# Fitting a helical minibinder to a nuclear transport factor 2 family protein

The site on this nuclear transport factor 2 family protein from Kineosporia posed a mixed chemical problem. Nonpolar side chains and proline rings lay among charged groups and exposed backbone, so a binder had to cover greasy surface without leaving polar atoms buried and unpaired.

Target sequence: MTTDLTTDHTTTLTALEARIQRLEDRAAIVDVVISYAAAIDRRDWDTWSSLFTDQVHVDFSEAGLPAADFPREQFVGFARQGLDPWPATQHLSPNHQVVIDGDEAVCYSSMYAQHHTEQGDYVMRGSYDNHLVRTANGWKIARLVQHVSWLEGDPRMATSS

Starting binder sequence: GKEKEIEDMIAFLIDAKEVIKEQYEIVKNETSGKDKKKAKRLLKIQIIQFEVRVALLIRKINE

Folding the sequences together gives this model.
Amino acid sequence: MTTDLTTDHTTTLTALEARIQRLEDRAAIVDVVISYAAAIDRRDWDTWSSLFTDQVHVDFSEAGLPAADFPREQFVGFARQGLDPWPATQHLSPNHQVVIDGDEAVCYSSMYAQHHTEQGDYVMRGSYDNHLVRTANGWKIARLVQHVSWLEGDPRMATSS
Amino acid sequence: GKEKEIEDMIAFLIDAKEVIKEQYEIVKNETSGKDKKKAKRLLKIQIIQFEVRVALLIRKINE
Repeated sequence: MTTDLTTDHTTTLTALEARIQRLEDRAAIVDVVISYAAAIDRRDWDTWSSLFTDQVHVDFSEAGLPAADFPREQFVGFARQGLDPWPATQHLSPNHQVVIDGDEAVCYSSMYAQHHTEQGDYVMRGSYDNHLVRTANGWKIARLVQHVSWLEGDPRMATSS
Repeated sequence: GKEKEIEDMIAFLIDAKEVIKEQYEIVKNETSGKDKKKAKRLLKIQIIQFEVRVALLIRKINE
């Protein structure tokens, strides 16, 4: 009559642990996507670099970068070259839609990438598809796809003297 | 250093030229009016971004 109580408590604890894990995973994945935007605007390249796996697949081909697998250091170098000319930037990556399947996840976000100079601004509008994997050091971006909807302003302001 | 940075910027331009070439093939082959319009918009964005990267390389060389 009471012989199943131990099994019921173990099953309940396992179910609760799984629910907690899903909540923690969602929070961690969203934090990675938010940190991508926040760290790049602060030029915190150490934090920004830590968000990716050692090899990361990047597809920014809609904006002119060939889709390729990069060593993380190379992708970070590319990002620095593109951002350093701008005195100020503001990236917003809201509207998160997360799907988790075990140790893998996908996170969609909007992309609102603002770049500012005293002579003029440039804004890219679109979205990101982030593919993340759980690692020993947390969730990391293993694949990133950028979709471009439109530009406003002039990206050539990066080269204004 | 600077030499490595210049070499990386040149390699980027070589790859970016291929992206533009591939995008133009998409424009040529697309038969849907809506999809062709989007393909053309992306091509223009890629060409403008290429121009920016050329200008950045010139600045790096002149430093």

All structures and binding effects described here were predicted by computation, and none was measured experimentally.

The 63-residue binder began with helix 1 against target L65, P66, F78 and Q81. Helix 2 reached from target E62 and L151 toward P155, R156 and T159.

## The contact face of helix 2

The first mutant combined R41N, L42I and Q46N. Binder R41 had hydrogen-bonded to the backbone of target S149, L42 had touched target E62, and Q46 had bonded to the backbone of target S61 and E62. Predicted binding stayed about the same. I42 kept its contact, but N41 had no steady partner and N46 lost the bond to target E62. A new hydrogen bond between binder D8 and target Q74 may have compensated.

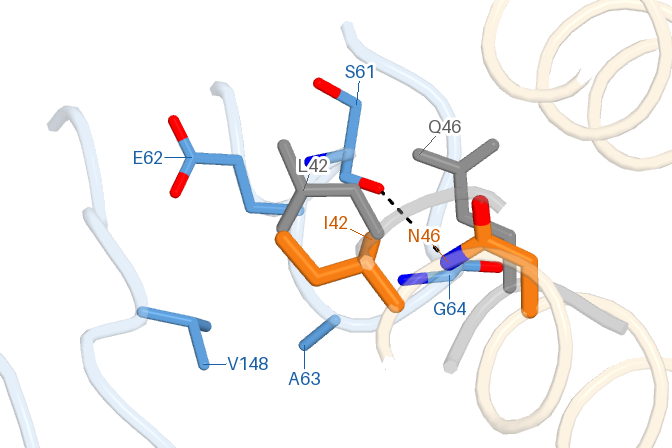
Binder Q46N and L42I are shown near target S61, E62 and G64, with old side chains gray, new ones orange and target residues blue. Only one of the repeated predictions is pictured each time, with dashes for its possible hydrogen bonds; a bond that most other predictions lack is treated as absent in the text.

L56Y replaced a leucine lying against target P85 and T159. The mutant was predicted to bind about as well as the starting design. Tyrosine met the same residues, so its ring and hydroxyl apparently added little.

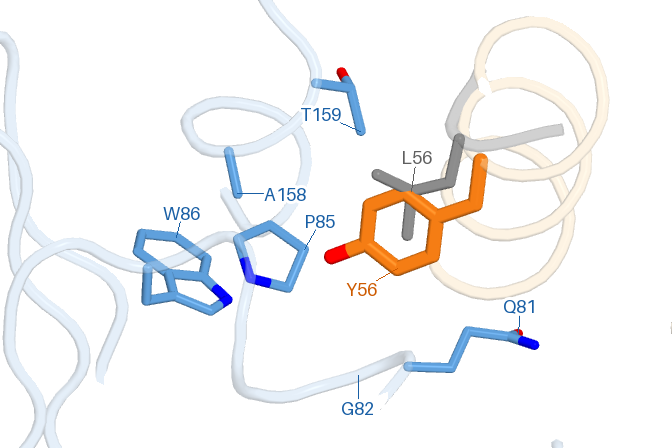
Binder L56Y is shown near target Q81, P85 and T159.

L56I moved the branch point of that same leucine beside target P85 and T159. The prediction was essentially unchanged. Isoleucine only grazed target Q81, G82 and T159, suggesting that a snug fit mattered little here.

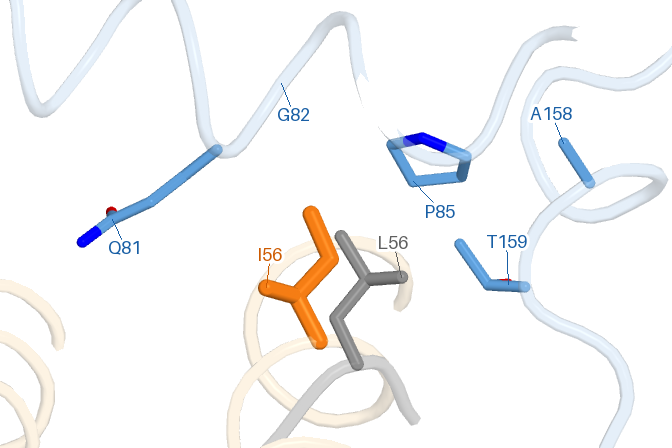
Binder L56I is shown with target Q81, G82, P85 and T159.

## Charged residues around the rim

D15E lengthened an acidic side chain resting on target P66. It gave a comparable predicted binder. Glutamate kept both the charge and the proline contact, which probably explained the tie.

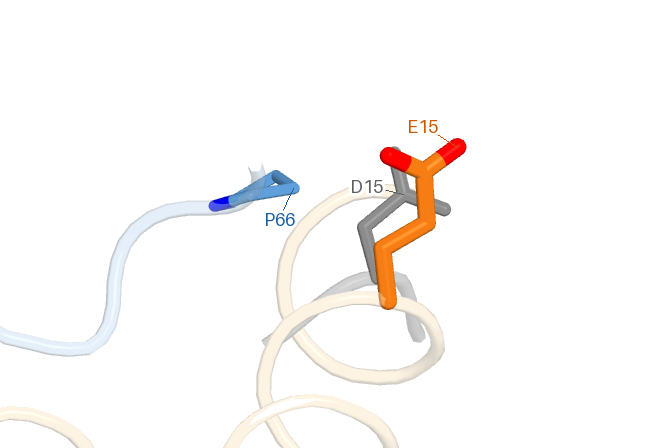
Binder D15E is shown beside target P66.

R59K altered an arginine that bonded to the backbone of target A158 and leaned on target T159. Predicted binding held level. Lysine merely brushed target A158, T159 and S161, so the lost hydrogen bond seemed dispensable.

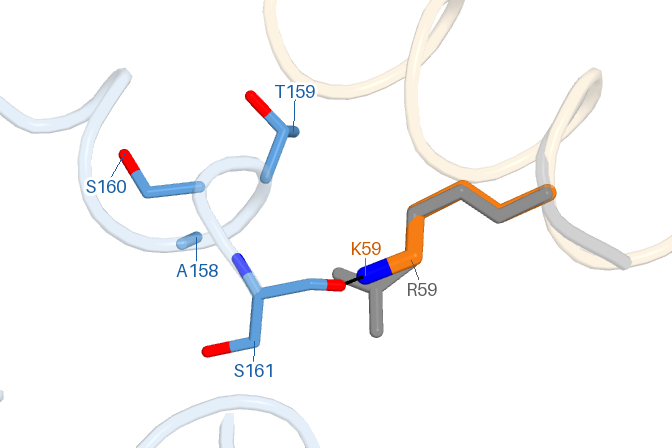
Binder R59K is shown with target A158 through S161.

K21Q removed a helix 1 charge that had no lasting contact with the target. This mutant was neither a better nor a poorer predicted binder. Glutamine also found no partner, as expected for a position outside the interface.

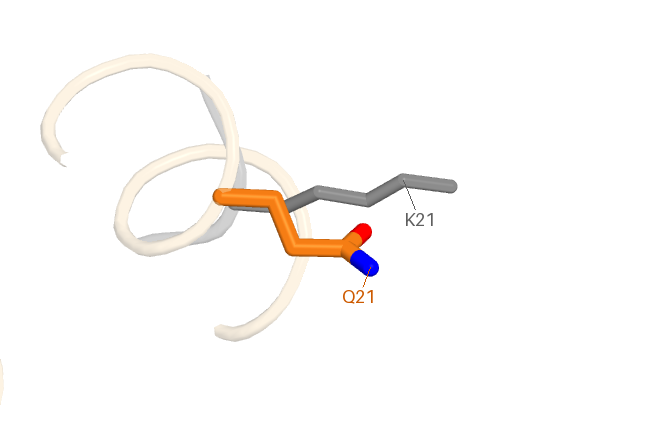
Binder K21Q is shown with no target residue close enough to draw.

E5D shortened a glutamate that just reached target Q81. The mutant was predicted to bind much as before. Aspartate made the same glancing contact, probably too slight to matter. The starting sequence remained the best design so far.

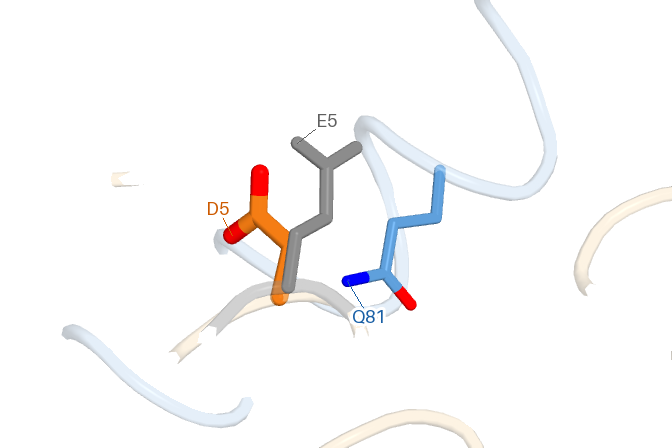
Binder E5D is shown next to target Q81.

## The middle of the interface

Q49N, V52S and R53E came together. Binder Q49 had hydrogen-bonded to target Y122, V52 had covered target P155 and R156, and R53 had lain against target F78. The result was a poorer predicted binder. N49 kept its bond and added one to the backbone of target A63, while S52 bonded to that of target P155. However, E53 had no steady contact, and binder F12 also lost target F78. The added hydrogen bonds probably failed to repay the lost nonpolar packing, though no single mutation could be blamed.

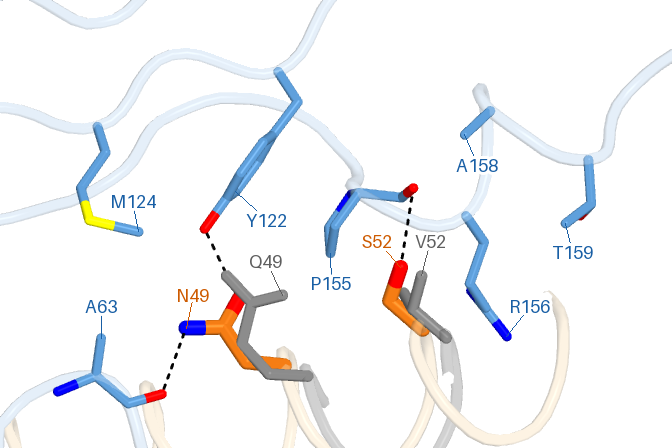
Binder Q49N and V52S are shown with target A63, Y122, P155 and R156.

F12I exchanged a helix 1 ring that touched target L65 and F78 for a smaller, branched side chain. The mutant was predicted to bind better and became the best design so far. I12 retained only target F78, but binder V19 reached target L65, and binder R41 and I45 reached target V148, while some other contacts lapsed. The benefit may have come from how the helices settled in this particular design.

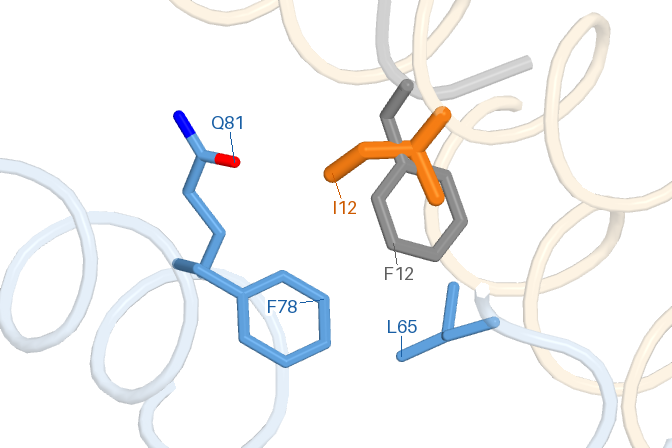
Binder F12I is shown with target L65, F78 and Q81.

I45R changed a helix 2 isoleucine that now sat against target V148 and L151. It produced a better predicted binder and was carried forward. Arginine hydrogen-bonded to the backbone of target E62 and touched target A63 and L151. The binder also shifted, bringing its E5 and M9 onto target Q81 and loosening contacts made by its D15 and V19. Arginine likely suited this spot because its hydrocarbon stem could cover leucine while its tip reached a backbone carbonyl.

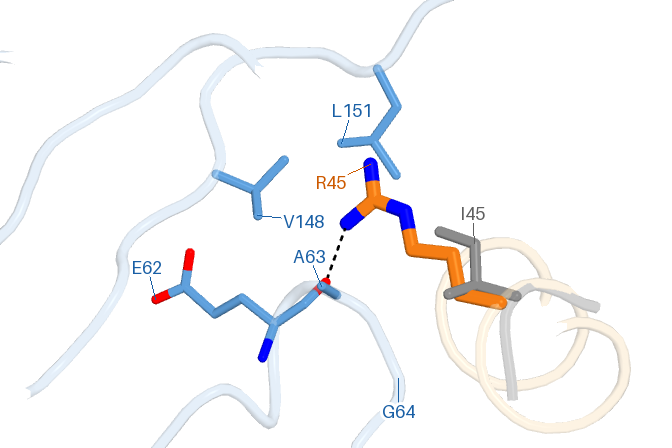
Binder I45R is shown near target E62, A63 and L151, with the old binder laid onto the new pose.

## The P66 loop and the T159 edge

A16E, L56I and R59M were made together. Binder A16 had touched target P66, L56 had met target Q81 and T159, and R59 had rested on target P85. This mutant was predicted to bind far worse and was dropped. It could not be placed reliably on the target, so no contacts explained the result. Since L56I had been tolerated earlier, a carboxylate beside the nonpolar loop was a plausible but unproven cause.

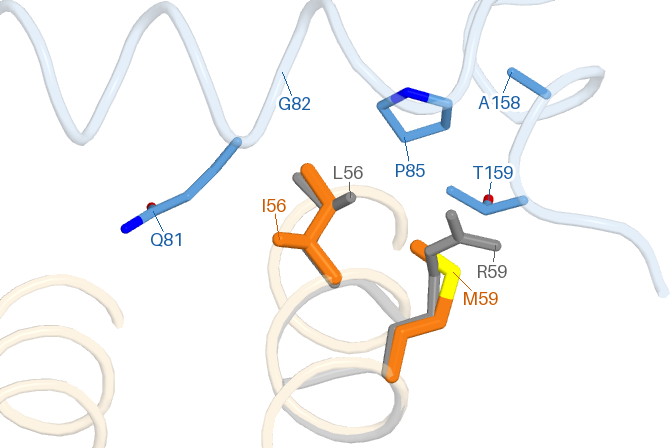
Binder L56I and R59M are shown near target Q81, P85 and T159, with the mutant laid onto the earlier design's pose.

A16F enlarged that same alanine next to target P66. The mutant was a better predicted binder, and the mutation joined F12I and I45R. The ring covered both target L65 and P66, probably burying nonpolar surface beyond a methyl group's reach. Elsewhere, binder R59 gained a bond to the backbone of target T159, while binder E5 lost its bond to target Q81.

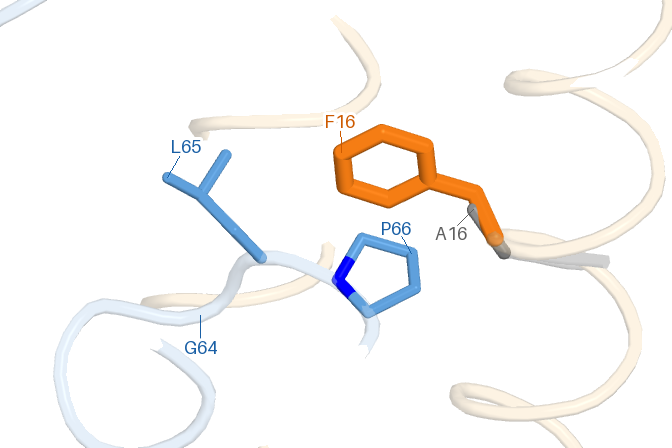
Binder A16F is shown with target G64, L65 and P66.

The next mutant carried I12L, Q46R and R59E. Binder I12 had touched target F78, Q46 had touched target G64, and R59 had bonded to the backbone of target T159 and S161. It was predicted to bind worse and was set aside. L12 added target P66 and R46 kept its contact, but E59 only skimmed target T159. A carboxylate cannot donate arginine's hydrogen bonds, which may have contributed. Yet R59K had shed a similar bond harmlessly, so the charge reversal or the other mutations could have mattered more.

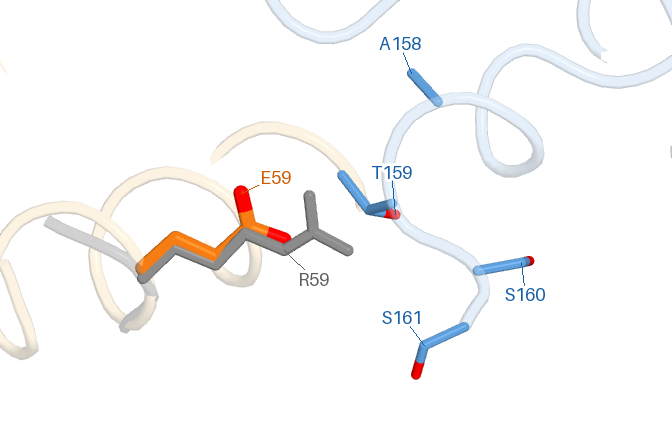
Binder R59E is shown with target A158 through S161.

L56F replaced a leucine whose steady partner was now target T159. Predicted binding hardly moved, and leucine was retained. Phenylalanine spread over target Q81, G82, P85 and A158. As with tyrosine and isoleucine, the shape of the side chain seemed to matter little here.

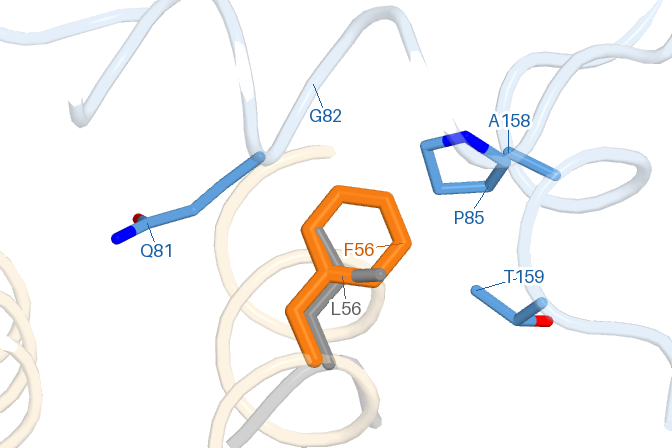
Binder L56F is shown with target Q81, G82, P85 and A158.

## The nonpolar patch around L65 and F78

E7S, I12F and R53Q were combined. Binder E7 had no steady partner, I12 had touched target F78, and R53 had both touched that residue and bonded to its backbone. The mutant was predicted to bind better and became the best design so far. S7 stayed off the target, the restored F12 met target P66, F70 and F78, and Q53 lay against target L65. The ring at position 12 thus had different partners than at the start, perhaps because binder F16 and R45 had changed its surroundings. The gain could not be assigned to any one mutation.

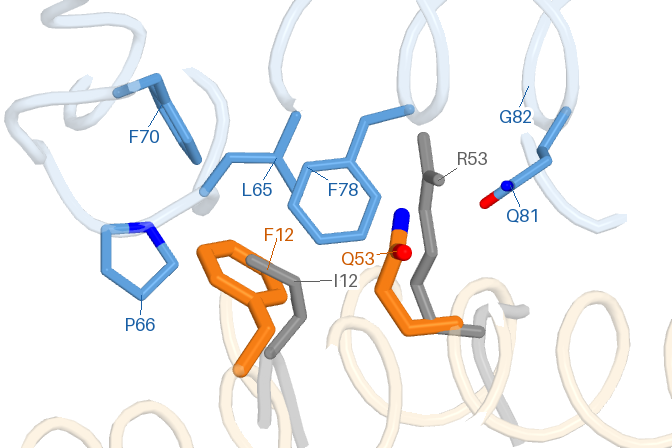
Binder I12F and R53Q are shown with target L65, P66, F70 and F78.

F16Y, V52F and Q53I followed. Binder F16 had covered target L65 and P66, V52 had met target P155 and R156, and Q53 had touched target L65. The combination was a poorer predicted binder. Y16 added a bond to the backbone of target G64 and F52 reached more of the target, but I53 scarcely met target L65, and binder E5 lost its bond to target Q81. Bulk at position 52 may have disturbed the fit, although its effect was not isolated.

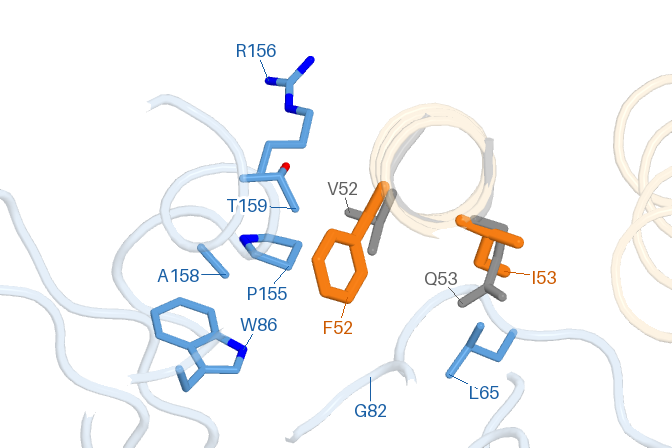
Binder V52F and Q53I are shown with target L65, G82, P155 and R156.

## The interface as a whole

The best design overall carried E7S, A16F, I45R and R53Q, with position 12 back to phenylalanine. It was a far better predicted binder than the start, and its interface was modelled with confidence.

Final binder sequence: GKEKEISDMIAFLIDFKEVIKEQYEIVKNETSGKDKKKAKRLLKRQIIQFEVQVALLIRKINE

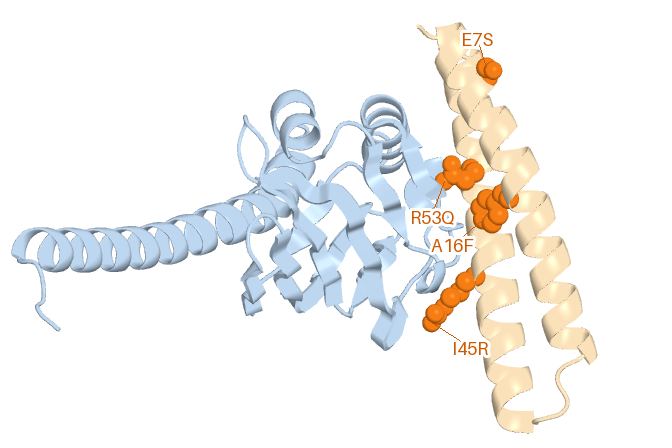
The whole complex is shown with the target pale blue, the binder pale orange and the side chains that differ from the start as orange spheres.

For this target, the predictions favored a phenylalanine at binder position 16, over target L65 and P66, and an arginine at position 45, spanning target L151 and the backbone of target E62. Each helped as a single mutation. At position 12 they favored a nonpolar side chain on target F78, either isoleucine or phenylalanine depending on context. The best design also had binder Q53 on target L65, a compact V52 on target P155 and R156, and a salt bridge from binder E51 to target R156, though none of these was tested alone.

Single mutations at binder positions 5, 15, 21, 56 and 59 made little predicted difference. The predictions disfavored combinations that put glutamate at 16, 53 or 59, or serine or phenylalanine at 52, although individual blame remained uncertain. Extra hydrogen bonds or broader contact did not by themselves ensure better predicted binding.